Scientist: How does an antibody hold a surface where greasy side chains lie among charged ones, so that covering the former risks burying the latter without a partner? That is the problem posed by this eukaryotic glutaredoxin.

The target sequence is: MALAKAKEIVASNPIVVFNKSYCPYCVAVKELLRKLGATYKVIELNTESDGSEIQASLKEWTGQHIVPNVFIGGKHIGGCDDN

The starting antibody Fv is: VH: EVKLVESGGGLVKLGGSLKLSCAASGFTFDDYVMSWVRQTPEKRLELVAAISLESSYTYYPDTVKGLFTISRDNAKNTLYLQMSRLKSEDTALYYCTRDKFALFALGLFEYWGQGTSVTVSS VL: DIVLTQSTSSLSASLGDRVTITCRASQDEEIDLSWYQQRPDGTVKLLIYYDSTLLSGVPSRFSGSGSGTDYSLTITNLEQEDIATYFCQQISDGYPLTFGGGTKLEIK

Computed backbone of the complex, before any changes:
Amino acid sequence: MALAKAKEIVASNPIVVFNKSYCPYCVAVKELLRKLGATYKVIELNTESDGSEIQASLKEWTGQHIVPNVFIGGKHIGGCDDN
Amino acid sequence: EVKLVESGGGLVKLGGSLKLSCAASGFTFDDYVMSWVRQTPEKRLELVAAISLESSYTYYPDTVKGLFTISRDNAKNTLYLQMSRLKSEDTALYYCTRDKFALFALGLFEYWGQGTSVTVSS
Amino acid sequence: DIVLTQSTSSLSASLGDRVTITCRASQDEEIDLSWYQQRPDGTVKLLIYYDSTLLSGVPSRFSGSGSGTDYSLTITNLEQEDIATYFCQQISDGYPLTFGGGTKLEIK
């Protein structure tokens, strides 16, 4: 359920950032997205009722547990198979 | 090829100040979060500062917060660390580091300089 | 804070050996674990991130494994160039980034 939800969000939006509002590294991603001038969807895992399950599913799916976890055009940014 | 060259280390008295520099080349400097990592004489590694692409955000661990200031000059491709009120515990080899991925940091220090040595003496 | 303990500070092995270096986290917080090689001349390389993902250009004789609190770096077919100190490093969402104390690998 959480994995399918994460995949649906990623498939439905050009840019997705899975975030936590208190994460210090996540603040840096906002500079990036303003620099790109792109519309993006932010999922604040610390305020989602299933946030922990979503984050565990992202680890399983992408290998990355920590936030920010970023997808552009459905592709995980920061993965071993990205170009 | 990515190069990071630190300078500005040396011998400094307790309570003194020192400013370190890191000259970067071989990549688009503006696109990367930059960090300082130090290695103590006991060989322990510690992150001491990180700075976002446009300096809007900085990170410091509690051990140096209020004492060290990280900054960058994107026009000069240079990273800085201003250190103040230096203690003996600040004696270390200071490395300039770049994260693996452009545009944001995940704490994956792919490129390291050779380091610049800071010795704090009484 | 999350303390990473590398219980073996120094390890001796022969060329061609398989060696395993361990790293234990003080808390079962959900982390991503990385491994670094520091050569005797002080040069530092990232080897592995996300627990087991090998950095491009790192020889396949290096591998990472583990989850939860227990992580390992394995080097097979040990070569002279592998003489170094190996550090683990963790990232978590709510705690400061920390390194392990290092394991110095020497050739007998």

Colleague: It has to match shape and charge together. All the structures and binding outcomes we discuss are computed, not measured. Numbering runs sequentially along each chain. Binder residues carry VH or VL, and unlabelled ones are the target's. Each round is compared with the reference, the best design so far.

Scientist: The first mutation is VH A105Q, in CDR-H3, where alanine rests against Y25. Is the variant predicted to be a poorer binder?

Colleague: No, an equivalent one. Glutamine only grazes Q64, I66 and P68, so its extra length seems to buy little. The starting design remains the reference.

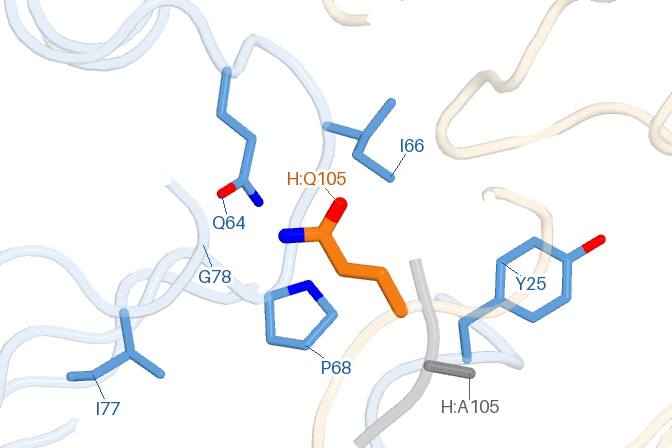
VH A105Q near Y25, Q64, I66 and P68, with the old side chain gray, the new one orange and target residues blue. Each close-up shows one of several predicted models, with close polar atoms joined by dashes; the discussion ignores those that don't recur across predictions.

Scientist: VH E54 in CDR-H2 hydrogen-bonds to E31 through its backbone. Is it correct that VH E54L outperforms the reference in the predictions?

Colleague: No, it underperforms, and no reliable pose emerges. Leucine has the same backbone, so that bond doesn't explain it. A greasy side chain may be unwelcome near the charged E31 and K35.

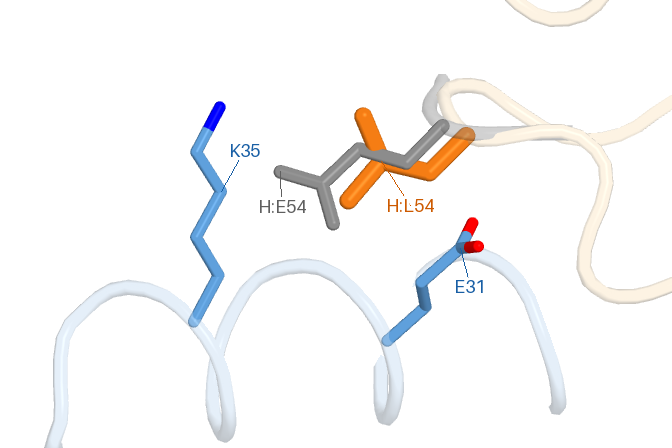
VH E54L with target E31 and K35.

Scientist: VL D93 in CDR-L3 forms a salt bridge with K20, hydrogen-bonds to Q55 and the V67 backbone, and lies against K20 and V67. Could VL D93F cost some predicted grip?

Colleague: Yes, the grip loosens, and the binder has no convincing placement. Phenylalanine can neither pair with lysine nor accept those hydrogen bonds, which probably accounts for it.

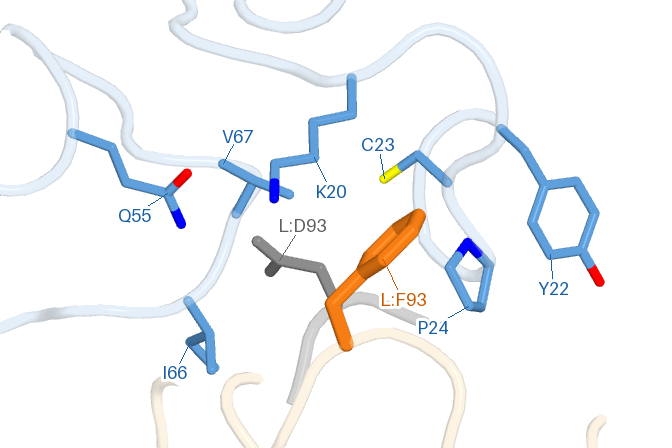
VL D93F with target K20, Q55 and V67.

Scientist: VH L103 in CDR-H3 leans on L32. Is VH L103E expected to bind more poorly?

Colleague: No, about equally. Glutamate still touches L32, perhaps using its methylenes while the charge stays in water.

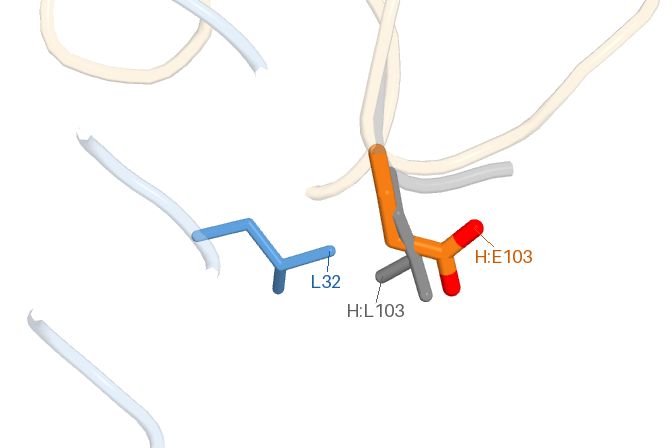
VH L103E with target L32.

Scientist: VH S55 just brushes E31. Does VH S55Y outperform the reference in predicted binding?

Colleague: No, it is on par. Tyrosine finds no lasting partner, and the backbone bonds from VH L53 and VH S56 to E31 disappear, suggesting they contribute little.

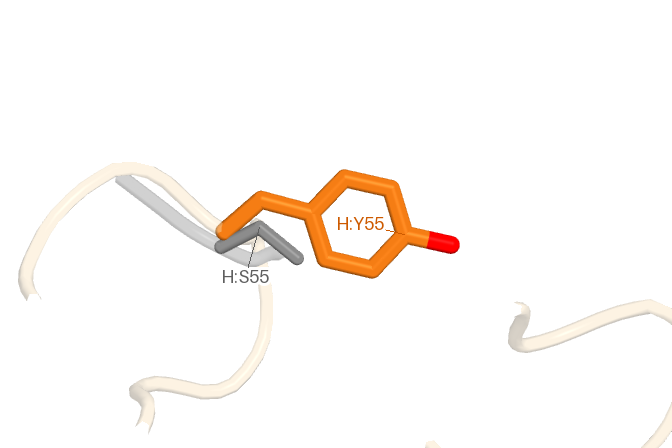
VH S55Y, with no target residue close enough to be drawn.

Scientist: VH S56 sits against E31, hydrogen-bonding through both backbone and side chain. Could VH S56H weaken the modelled grip?

Colleague: No, it stays as before. Histidine makes the same contacts, so one hydrogen-bond donor apparently substitutes for another.

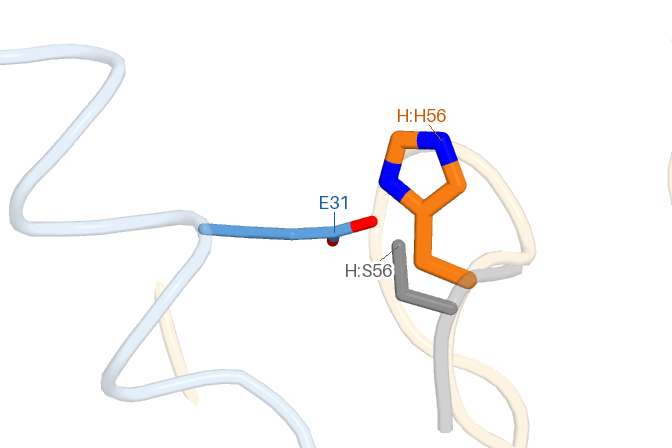
VH S56H with target E31.

Scientist: VL E30 in CDR-L1 touches H65 and hydrogen-bonds to it. Is VL E30P a poorer binder in the predictions?

Colleague: No, a better one, and it becomes the reference. Proline gives up the hydrogen bond but stays against H65, while VL D93 adds contact with I66 and VH Y57 with P24. The ring may hold the loop in a shape that suits the target.

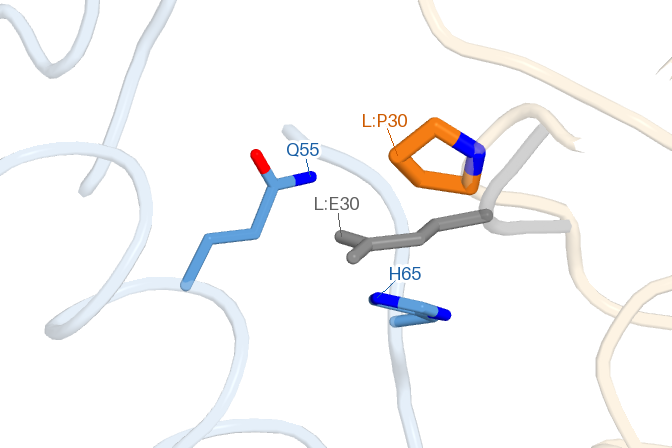
VL E30P with target Q55 and H65.

Scientist: With that proline against H65, is VL P30D predicted to outperform the new reference?

Colleague: No, it underperforms by a wide margin, with no dependable pose. Charge alone is an unlikely cause, since glutamate was tolerated here. Aspartate may lack both proline's rigidity and glutamate's reach. Proline stays.

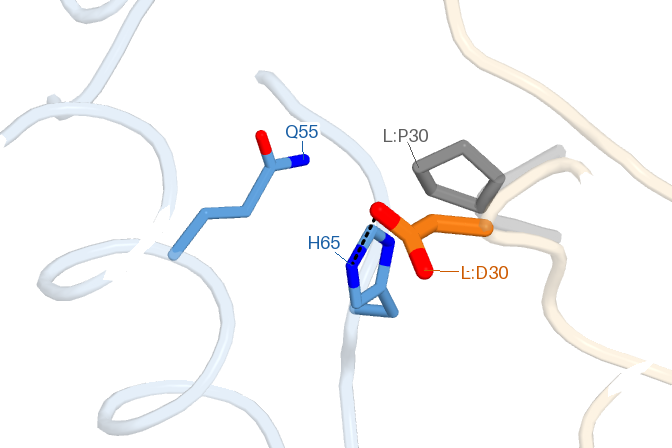
VL P30D with target Q55 and H65.

Scientist: VH F104 nestles against V29, V70 and I77. VL Y50 covers G63, Q64 and G78, hydrogen-bonding to Q64 and the G78 backbone. Could VH F104P/VL Y50R cost predicted grip?

Colleague: No, the grip is much the same. Proline meets P68, V70 and I77, and VH L103 reaches V29 and L33. Arginine keeps the Q64 contact and the G78 bond, though VL D32 loses its salt bridge to K59 and its bond to I66. Repacking may offset the losses, but the two mutations can't be judged separately, and neither is kept.

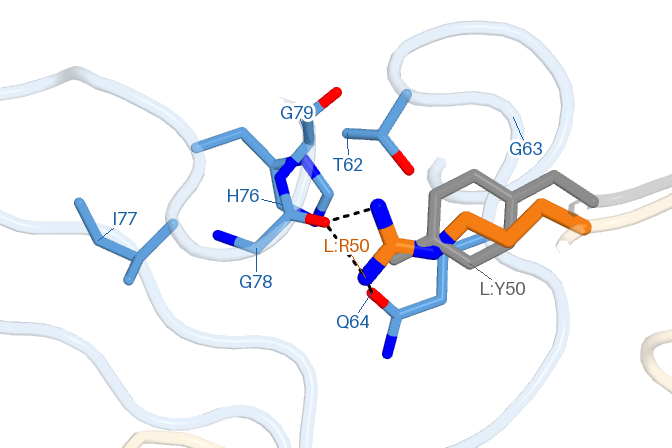
VL Y50R with target G63, Q64 and G78.

Scientist: VH Y57 in CDR-H2 lies on P24 and V27. Is VH Y57Q expected to be a poorer binder?

Colleague: No, an equivalent one. Glutamine touches K30 and hydrogen-bonds to the backbones of C26 and K30, while VH L47 and VH Y59 meet Y25. This looks like an even exchange of contacts.

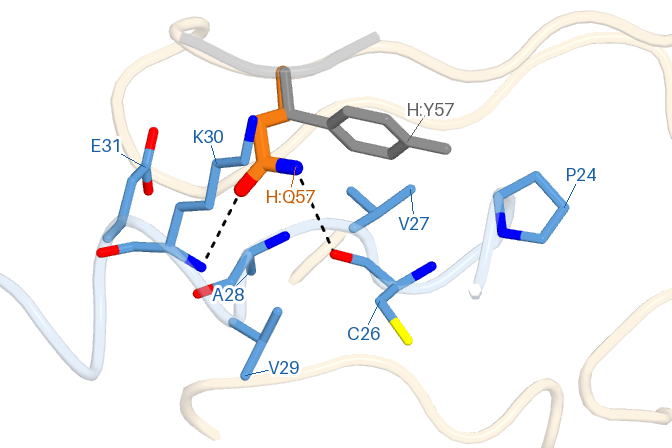
VH Y57Q with target P24, C26, V27 and K30.

Scientist: VL I91 in CDR-L3 contacts Y25 and I66. Is it correct that VL I91T comes out ahead in computed binding?

Colleague: No, the two are level. Threonine loses Y25 but retains I66, so a smaller branched side chain seems sufficient.

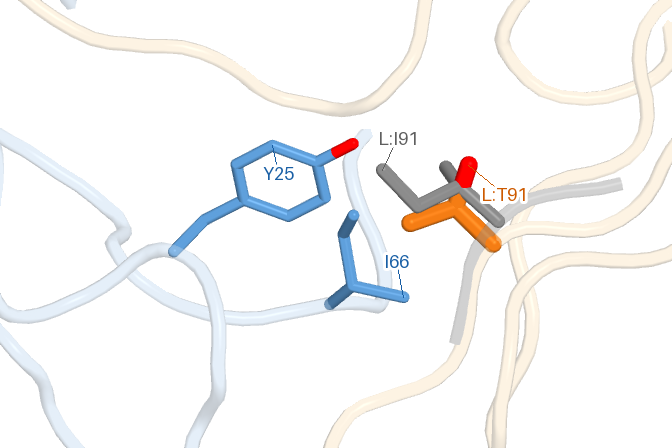
VL I91T with target Y25 and I66.

Scientist: VL D32 pairs with K59, lies along Q64, H65 and I66, and hydrogen-bonds to the backbones of the latter two. VL D93 engages K20, Q55, I66 and V67. Could VL D32N/VL D93Y loosen the predicted grip?

Colleague: Yes, drastically, leaving no trustworthy pose. Both lysines lose an aspartate partner, which is the likely reason. An aromatic at VL 93 already hurt on its own, so we can't tell how much the asparagine adds.

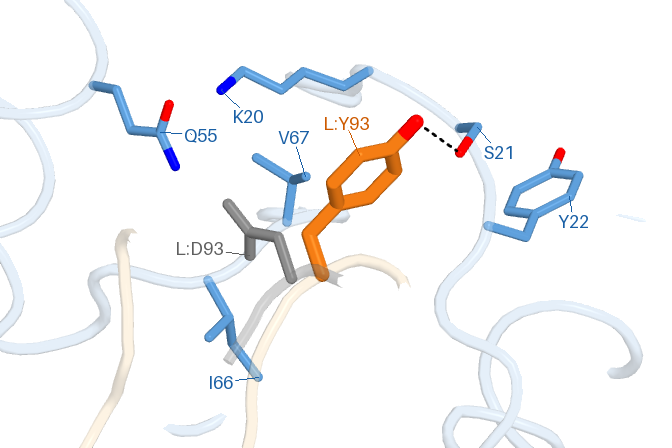
VL D93Y with target K20, Q55, I66 and V67.

Scientist: In the current reference, VH A105 only skims Y25, and VH E110, also in CDR-H3, has no stable target contact. Is VH A105Q/VH E110A predicted to bind more poorly?

Colleague: No, it binds better in the predictions, and both mutations enter the reference. Neither new residue touches the target consistently, and the only added contact is VL P30 with Q55, so contacts don't really explain it. VH A105Q alone was neutral, which hints at VH E110A or the combination, but that was before the proline arrived.

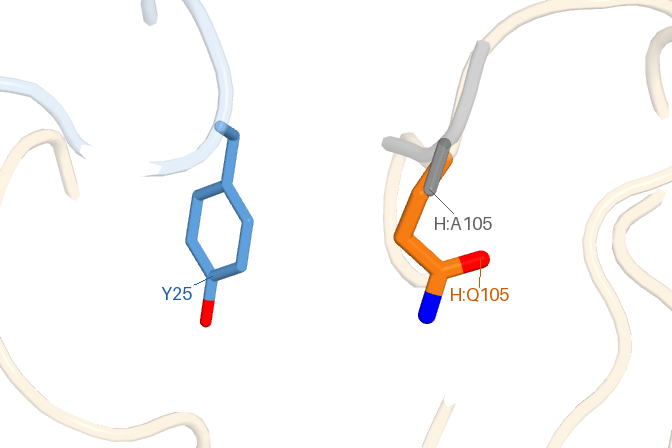
VH A105Q with target Y25.

Scientist: VL I31 hydrogen-bonds through its backbone to H65. VL S56 does likewise to D81, and also rests against it. Does VL I31L/VL S56Y outperform the reference in the modelling?

Colleague: No, performance is on par. Both backbone bonds survive, presumably because they don't need those particular side chains, though tyrosine doesn't rest against D81. The reference is unchanged.

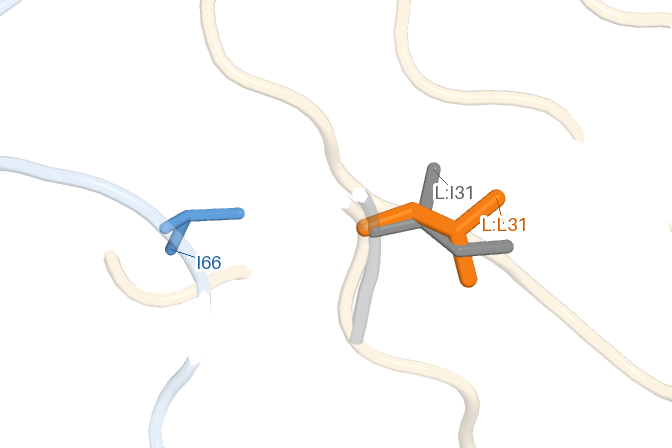
VL I31L with target I66.

Scientist: By now VH E54 forms a salt bridge with K35. Could VH E54D cost some of the expected grip?

Colleague: No, the grip tightens, and this becomes the reference. Aspartate keeps the bridge and the pose shifts. VH L53 takes over L32 from VH L103, while VH F104 gains L33 and a backbone hydrogen bond to Y25. The shorter acid may seat the binder more snugly against these helical residues. A useful charge here would also fit leucine's poor showing.

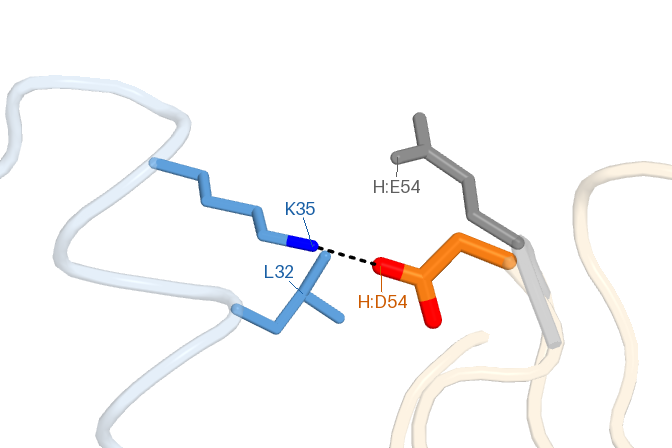
VH E54D with target L32 and K35.

Scientist: VH S55 has no persistent target contact, and VL I31 still has its backbone bond to H65. Is VH S55G/VL I31F a poorer predicted binder?

Colleague: Yes, poorer. Glycine makes no steady contact either, and phenylalanine loses the H65 bond, merely brushing K59, H65 and I66. The pose moves, VH Y57 and VH F104 lose Y25, and VH F104 also leaves L33. Bulk in CDR-L1 or flexibility in CDR-H2 could be responsible, as neither mutation appears alone. Both are dropped.

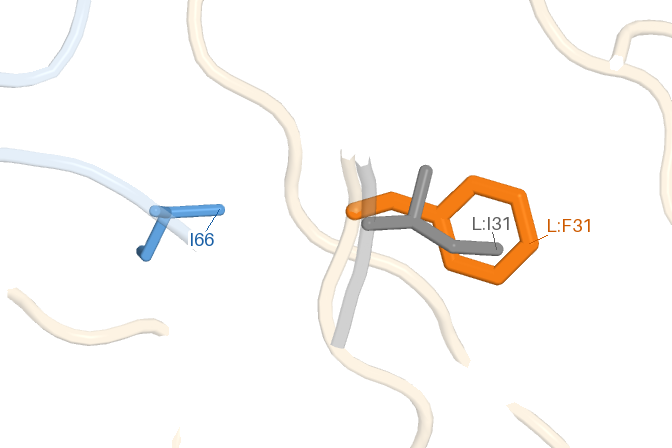
VL I31F with target I66.

Scientist: VL D32 still bridges to K59 and holds the stretch from Q64 to I66. Is it correct that VL D32E outperforms the reference in the predictions?

Colleague: No, it falls far behind. Glutamate keeps the contacts along that stretch, including both backbone bonds, but loses the K59 bridge. The VH Y57 and VH F104 contacts with Y25 go too, as does VH F104 with L33. One extra methylene probably prevents the carboxylate from serving backbone and lysine together.

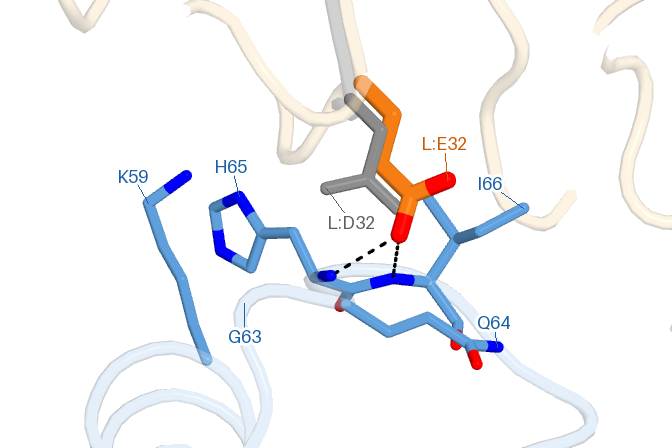
VL D32E with target K59, Q64, H65 and I66.

Scientist: Which design is best overall?

Colleague: The one carrying VL E30P and VH E54D/A105Q/E110A. It is predicted to bind far better than the starting design, with moderate confidence in the interface.

Its sequence is: VH: EVKLVESGGGLVKLGGSLKLSCAASGFTFDDYVMSWVRQTPEKRLELVAAISLDSSYTYYPDTVKGLFTISRDNAKNTLYLQMSRLKSEDTALYYCTRDKFALFQLGLFAYWGQGTSVTVSS VL: DIVLTQSTSSLSASLGDRVTITCRASQDEPIDLSWYQQRPDGTVKLLIYYDSTLLSGVPSRFSGSGSGTDYSLTITNLEQEDIATYFCQQISDGYPLTFGGGTKLEIK

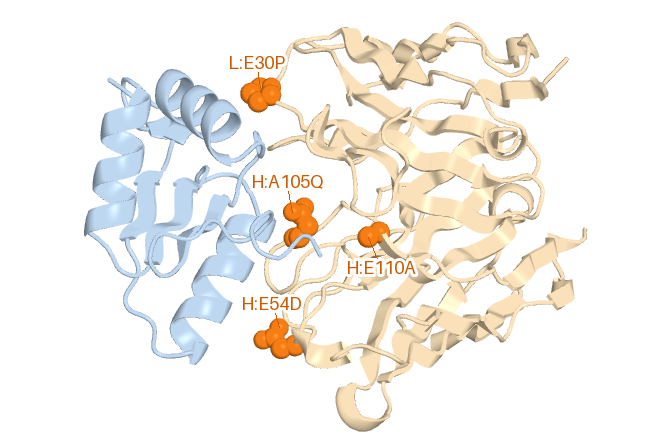
The whole final complex, with the target pale blue, the binder pale orange and side chains that differ from the start as orange spheres.

Scientist: So what does this target want from a binder?

Colleague: The predictions favor short acids placed against its lysines: VL D93 at K20, VL D32 at K59 and VH D54 at K35. The two VL aspartates also hydrogen-bond to target backbone from H65 to V67, and proline is preferred at VL 30, beside H65. VL D51 with K59 and VH K100 with D82 add salt bridges, though neither is varied in these rounds.

Nonpolar contact comes from VH F104 against V29, L32, L33, V70 and I77, with VH Y57 and VH L106 on Y25, and VL Y50 over Q64 and G78. The positions sampled in this group seem more forgiving, as do VH 56, VH 103 and VL 91. The predictions argue against aromatics at VL 93, leucine at VH 54, aspartate at VL 30, and pairing glycine at VH 55 with phenylalanine at VL 31. They also argue against treating the two acids as interchangeable: at both VH 54 and VL 32, aspartate is favored over glutamate.